Student: The target is bacterial 3-deoxy-manno-octulosonate cytidylyltransferase: MPATLAVIPARHASSRLPAKPLALIAGRPMVEWVLRRTEASGVFDRVVVATDHQEIADLVNQLGGQAVMTSADCQTGTDRVADAARQFPEAEIVANVQGDQPFVETEMLRALVAPYLAGETPDMTTVATRFGTQDQFEGPSAVKVIRDARRRALYFSRSVIPHGSKYDSGHSLHHLGLYAFRAEFLQSFCKMPQTPLELCESLEQLRCLENGNSIYVSEVARPVIEVNTAAELEQANQIAEQERLTPNG

The starting design is a 67-residue minibinder: RPLTEKERRKLKRKAARSHLKAFLAYVKANPGDKETKKIYKIYLKEVRAEFAGDDDADDDDFNFDFD

Modelled complex:
Amino acid sequence: MPATLAVIPARHASSRLPAKPLALIAGRPMVEWVLRRTEASGVFDRVVVATDHQEIADLVNQLGGQAVMTSADCQTGTDRVADAARQFPEAEIVANVQGDQPFVETEMLRALVAPYLAGETPDMTTVATRFGTQDQFEGPSAVKVIRDARRRALYFSRSVIPHGSKYDSGHSLHHLGLYAFRAEFLQSFCKMPQTPLELCESLEQLRCLENGNSIYVSEVARPVIEVNTAAELEQANQIAEQERLTPNG
Amino acid sequence: RPLTEKERRKLKRKAARSHLKAFLAYVKANPGDKETKKIYKIYLKEVRAEFAGDDDADDDDFNFDFD
């Protein structure tokens, strides 16, 4: 069984929702939601919150979690995950568990690492789900992924792929932005320069494919909300109340 | 060291204050974003309600009105 590390990046960097990891959802900080649900999944040998801001680290530590200080120079969440992972050399698999998905589910996290537990050795893994509507599928904010027969990603695009397909054709899946990596590949990935298709699509994972590396894509049942704006924070509070969600699962 | 429930509540109030300070600063810096201002007012009201009645809370803990 490979040693697995979950890293929850929680940067202080400015966004449309400043100090986002501290925002409350049903009376609990968003970082607490992600931390507790990731811990409760039972998937990882260790779960850490990676931050560049002492207040977030202090909160996490005082809640009984483990915070790791990372460089303010990290350009991306993936860079922050790699920075944190260097402090845990025993980890063979490293998951980037997004700090903005407070309702992350055990199924998603299990699917993320399942290829490695089954003895597969992709450089990266990710998850995807079925599209619900044609409008969603055609929308440029939705990332489409197509896979080969062995569930390896062939391409990711904000455009409709394959050409002329419908949302329910079975050819294309809705990519969800969670990843796991072989630990040594994560370090190499962060040293690779950005690649032409990565820049064109604004999709970081294309750097992996453009360098000839592999991404395994597991299918999961449904997406979870990503909280990046005040409207999404309000929606998350409504979802938590209506569905009676708690950070512990 | 496990925290008591009272200690956890105090941490959550501190986190809420820090976030509200940043959120209010954003709203003030972006006066044309009327939707975010509306949501801020709702959010502030919800945060106040969440911590209403905490024995060790200060009445001024959440004095973050936009006006």

Where do they meet?

Tutor: The binder's first helix lies along the target loop from Leu17 to Arg28 and reaches target Glu55 and Gln62. Its second helix touches the same loop and the target helix bearing Ala230 to Glu234. All the structures and effects we discuss are predictions from a model, with no experiment behind them.

Student: What does p.Ala22Trp/p.Glu50Trp do to the binder?

Tutor: Computed binding goes up sharply, and this becomes the baseline, the design later steps build on. Binder Ala22 touches only target Pro18, whereas Trp22 also reaches His12 and Ala19. Binder Glu50 rests on target Gly27, while Trp50 adds Leu24, Ala26 and Asn237. The large rings probably bury more surface, though this step cannot divide the credit.

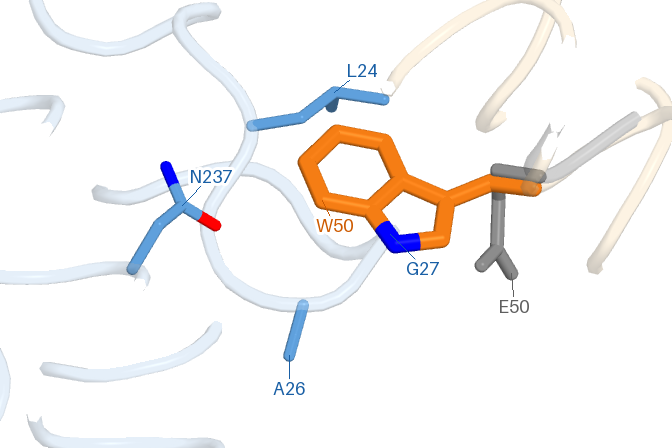
Binder p.Glu50Trp, with the old side chain gray, the new one orange, and target Leu24, Ala26, Gly27 and Asn237 blue. Dashes in these pictures mark polar contacts in a single prediction; the text follows the consensus of the predictions, so the two can differ.

Student: And p.Leu3Gln/p.Ser18Asp?

Tutor: The pair is predicted to weaken binding greatly, so the baseline stays. Binder Leu3 only grazes target Gln62, and binder Ser18 hydrogen-bonds to target Glu55. The variant cannot be placed reliably, so its contacts are unknown. Repulsion between the aspartate and Glu55 is plausible, but neither substitution is isolated.

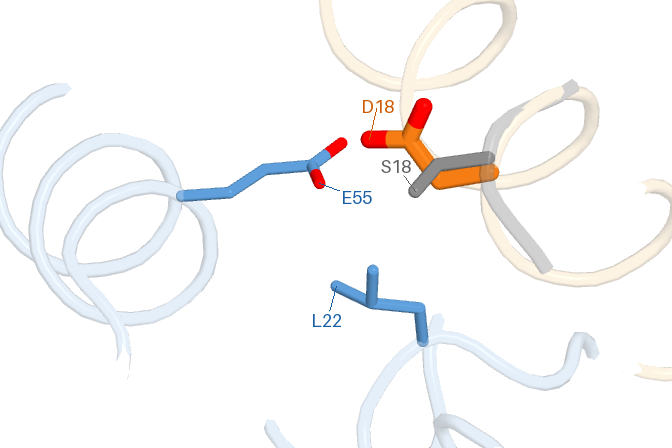
Binder p.Ser18Asp, overlaid on the earlier design's pose, beside target Leu22 and Glu55.

Student: How does p.Glu46Arg fare?

Tutor: Computed binding goes up, and Arg46 joins the baseline. Binder Glu46 sits near target Glu234, another negative charge. Arginine forms salt bridges with target Glu234 and Glu241 and lies against Asn237, apparently turning repulsion into attraction.

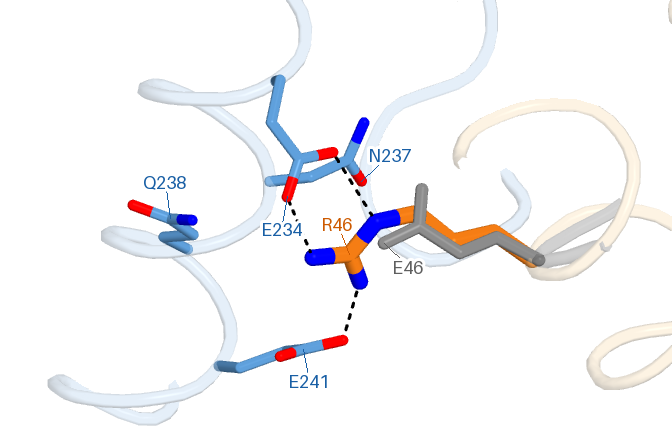
Binder p.Glu46Arg with target Glu234, Asn237, Gln238 and Glu241.

Student: What about p.Phe23Gln/p.Ile39Asn?

Tutor: Predicted binding is about the same, and neither is kept. At binder position 23, contact with target Ala230 gives way to a hydrogen bond with the backbone of target Arg16. Binder Asn39 touches target Ala230 and Ala231, as isoleucine does. Gains and losses here and elsewhere may cancel.

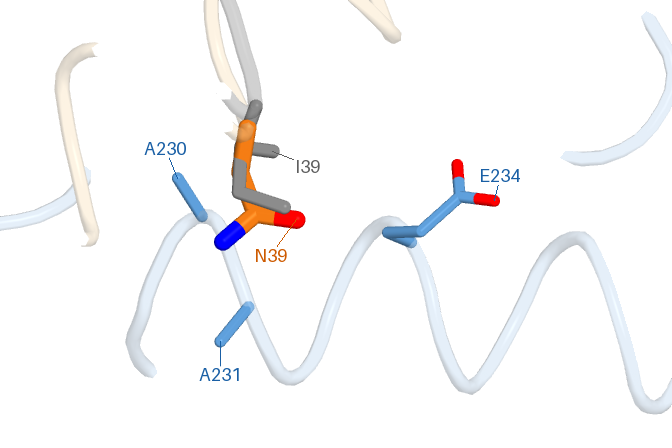
Binder p.Ile39Asn with target Ala230, Ala231 and Glu234.

Student: What happens with p.His19Met/p.Trp22Val?

Tutor: Computed binding hardly moves, so the baseline stands. Binder Met19 loses histidine's hydrogen bond to the backbone of target Pro18, but keeps target Ala19, Leu22 and Ala23 and adds Leu17. Binder Val22 retains target Pro18 and Ala19 while losing His12. Methionine's extra packing may offset the losses.

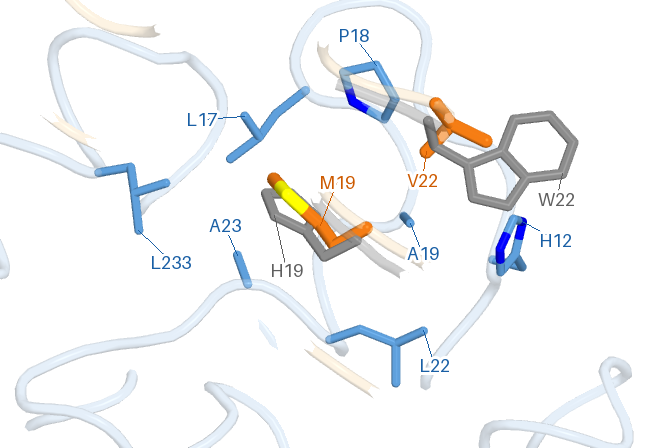
Binder p.His19Met/p.Trp22Val with target residues including His12, Leu17, Pro18, Ala19 and Leu22.

Student: And p.His19Ala/p.Ile39Val?

Tutor: Computed binding goes down steeply, and both are dropped. Alanine at binder position 19 touches only target Leu22, losing the backbone hydrogen bond and the other packing. Binder Val39 keeps target Ala230 but loses Ala231. Since the earlier pair containing Asn39 is tolerated, I suspect the space left at position 19, though this step cannot prove it.

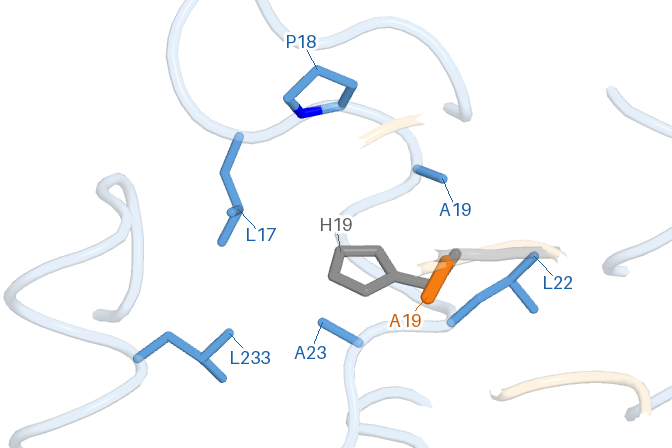
Binder p.His19Ala with target Leu17, Pro18, Ala19, Leu22, Ala23 and Leu233.

Student: What comes of p.Lys12Asp/p.Ala16Met?

Tutor: This step is predicted to weaken binding substantially and is not carried forward. Binder Lys12 lies against the like-charged target Arg28 and forms a salt bridge with target Glu32. Aspartate reverses this, pairing with Arg28 but facing Glu32's negative charge. Binder Met16 touches target Leu24, as alanine does. Either the new repulsion or crowding by methionine could be responsible.

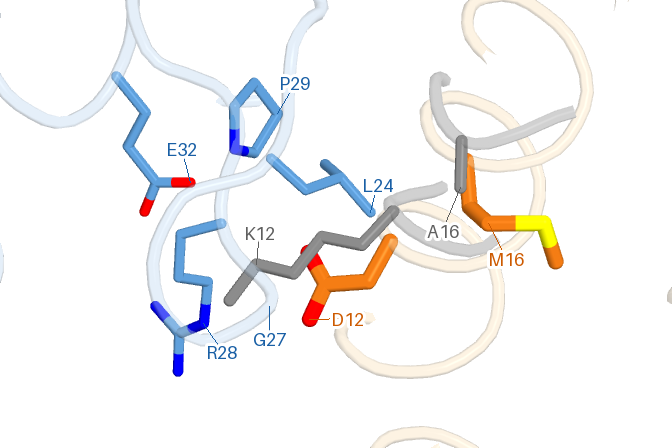
Binder p.Lys12Asp/p.Ala16Met with target Leu24, Gly27, Arg28, Pro29 and Glu32.

Student: How about p.Ser18Arg?

Tutor: Computed binding goes down, so Ser18 stays. Its hydrogen bond to target Glu55 is replaced by a salt bridge and packing with that residue. Those contacts look favorable and do not explain the loss. Perhaps a long, charged side chain is costly to accommodate here.

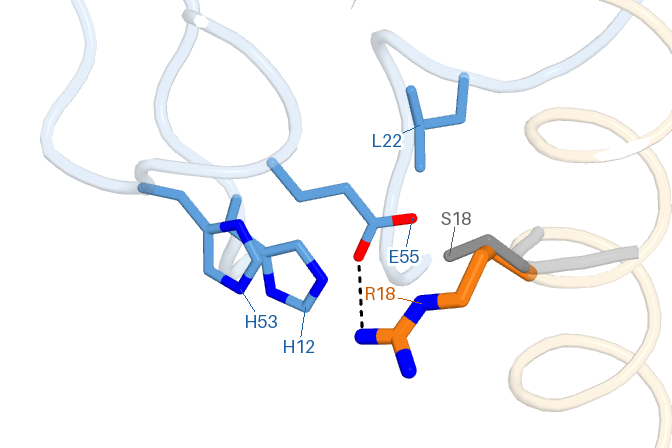
Binder p.Ser18Arg with target His12, Leu22, His53 and Glu55.

Student: What does p.Ile39Tyr do?

Tutor: It leaves predicted binding essentially level, and the baseline keeps isoleucine. Tyrosine adds target Glu234 to the existing contacts with Ala230 and Ala231, while binder Lys12 loses its salt bridge with target Glu32.

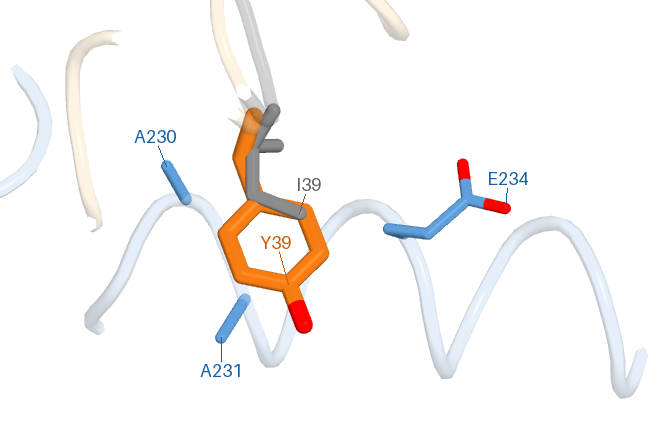
Binder p.Ile39Tyr with target Ala230, Ala231 and Glu234.

Student: And p.Ile39Leu?

Tutor: Again computed binding holds steady, and Ile39 remains. Leucine also covers both target alanines and reaches Glu234, which suggests that this extra contact is worth little.

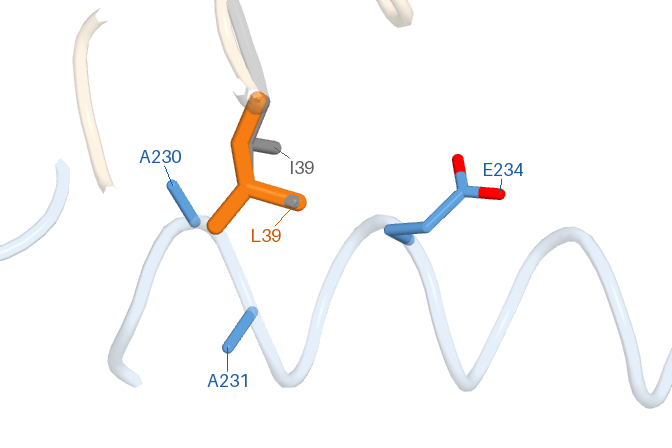
Binder p.Ile39Leu beside target Ala230, Ala231 and Glu234.

Student: What is the effect of p.Lys12Tyr?

Tutor: It is predicted to strengthen binding and enters the baseline. Where lysine attracts target Glu32 but repels Arg28, binder Tyr12 hydrogen-bonds to both. It also rests against them and against target Pro29 and Leu63. A neutral ring with a hydroxyl seems to suit this mixed patch, where either charge meets an unfavorable neighbor.

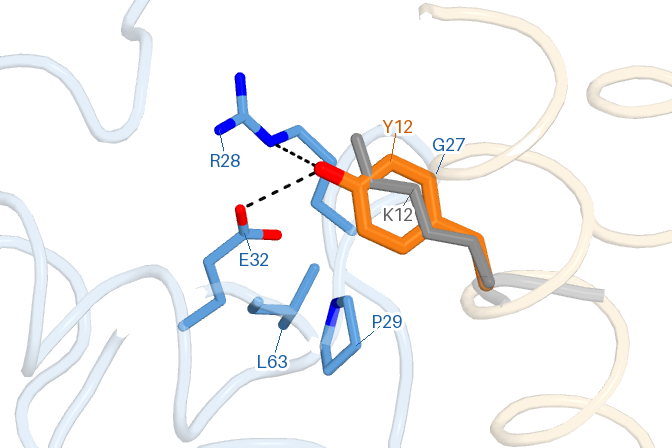
Binder p.Lys12Tyr with target Gly27, Arg28, Pro29, Glu32 and Leu63.

Student: What about p.Glu5Arg?

Tutor: No real change in binding is predicted, so Glu5 stays. Neither side chain makes lasting contact with the target, which probably explains why reversing the charge matters so little.

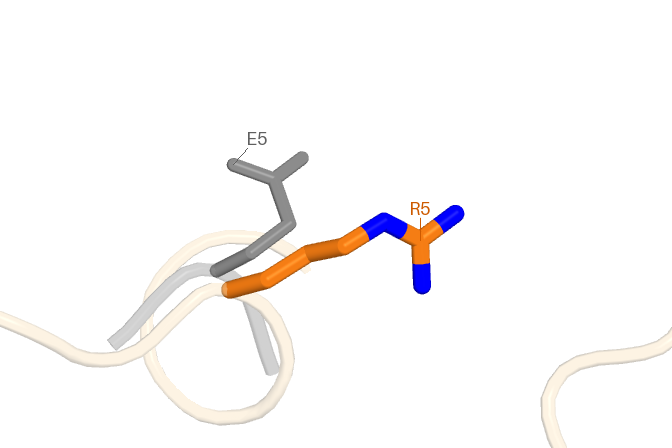
Binder p.Glu5Arg, with no target residue near enough to draw.

Student: How does p.Tyr43Lys turn out?

Tutor: Computed binding goes down, and the baseline retains Tyr43. Both side chains hydrogen-bond to the backbone of target Leu24 and touch Leu233, but lysine loses the packing against Leu24. The ring therefore appears to contribute beyond presenting a hydrogen-bond donor.

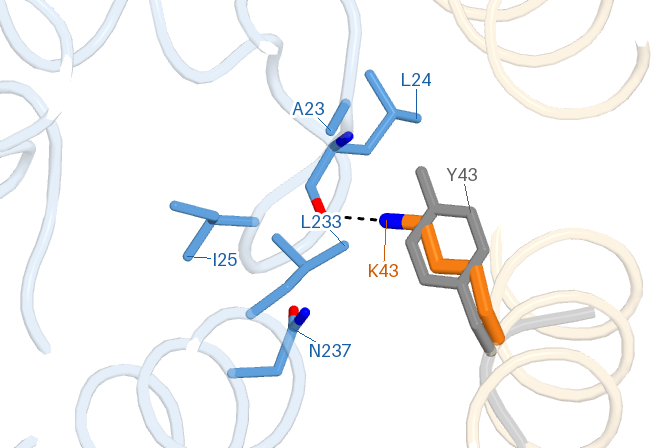
Binder p.Tyr43Lys with target Ala23, Leu24, Ile25, Leu233 and Asn237.

Student: And p.Ile39Arg?

Tutor: Predicted binding is much as before, so it is not adopted. Arginine lies on target Ala230 and Ala231 just as isoleucine does, and gains no salt bridge with nearby Glu234.

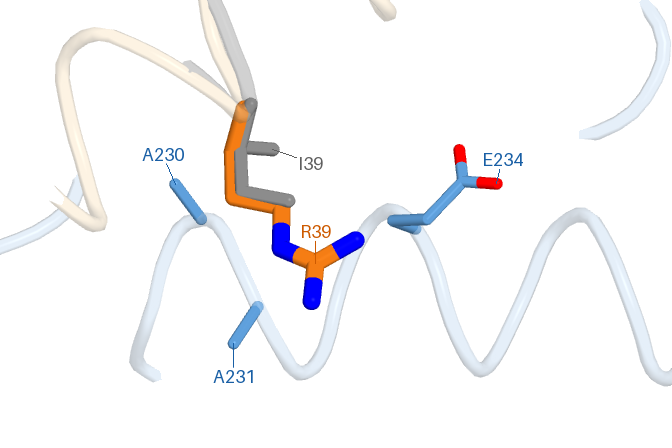
Binder p.Ile39Arg near target Ala230, Ala231 and Glu234.

Student: What happens with p.Leu11Phe?

Tutor: Computed binding barely shifts, and Leu11 stays. Both side chains touch target Gln62 and Leu63, so the larger ring finds no new partner.

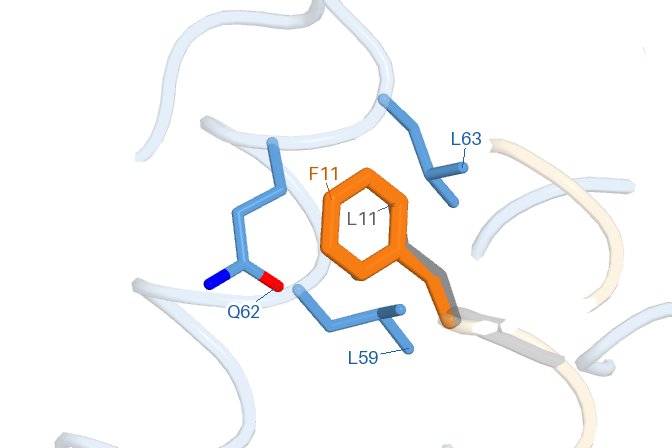
Binder p.Leu11Phe with target Leu59, Gln62 and Leu63.

Student: Which design comes out best overall?

Tutor: The one carrying p.Lys12Tyr/p.Ala22Trp/p.Glu46Arg/p.Glu50Trp. Its computed binding is far above the starting design's, and its interface is modelled with confidence. Its sequence is: RPLTEKERRKLYRKAARSHLKWFLAYVKANPGDKETKKIYKIYLKRVRAWFAGDDDADDDDFNFDFD

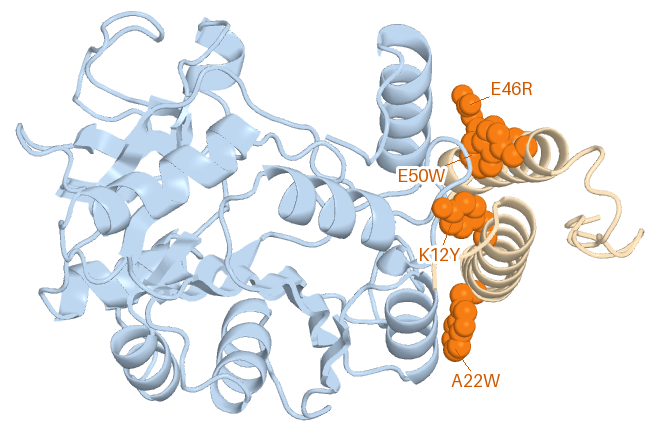
The final complex, with the target pale blue, the binder pale orange, and side chains that differ from the start as orange spheres.

Student: So what does this target want from a binder?

Tutor: On the binder's first helix, the predictions favor tyrosine at 12, bridging target Arg28 and Glu32, and a small, neutral hydrogen-bonding residue, serine, at 18. Position 19 seems to need enough bulk to fill in against the target loop, as histidine or methionine provides.

On the second helix, they favor tyrosine at 43 against target Leu24 and Leu233, and a positive charge at 46 facing target Glu234 and Glu241. Tryptophans at binder positions 22 and 50 help as a pair, although Val22 is tolerated alongside Met19. Binder position 39 accepts varied side chains, and the substitutions at 5 and 11 make little difference.

The predictions argue against an acid at binder position 46, lysine at 43 and arginine at 18. With less certainty, because each comes paired with another substitution, they also disfavor aspartate at 12 or 18, methionine at 16 and alanine at 19.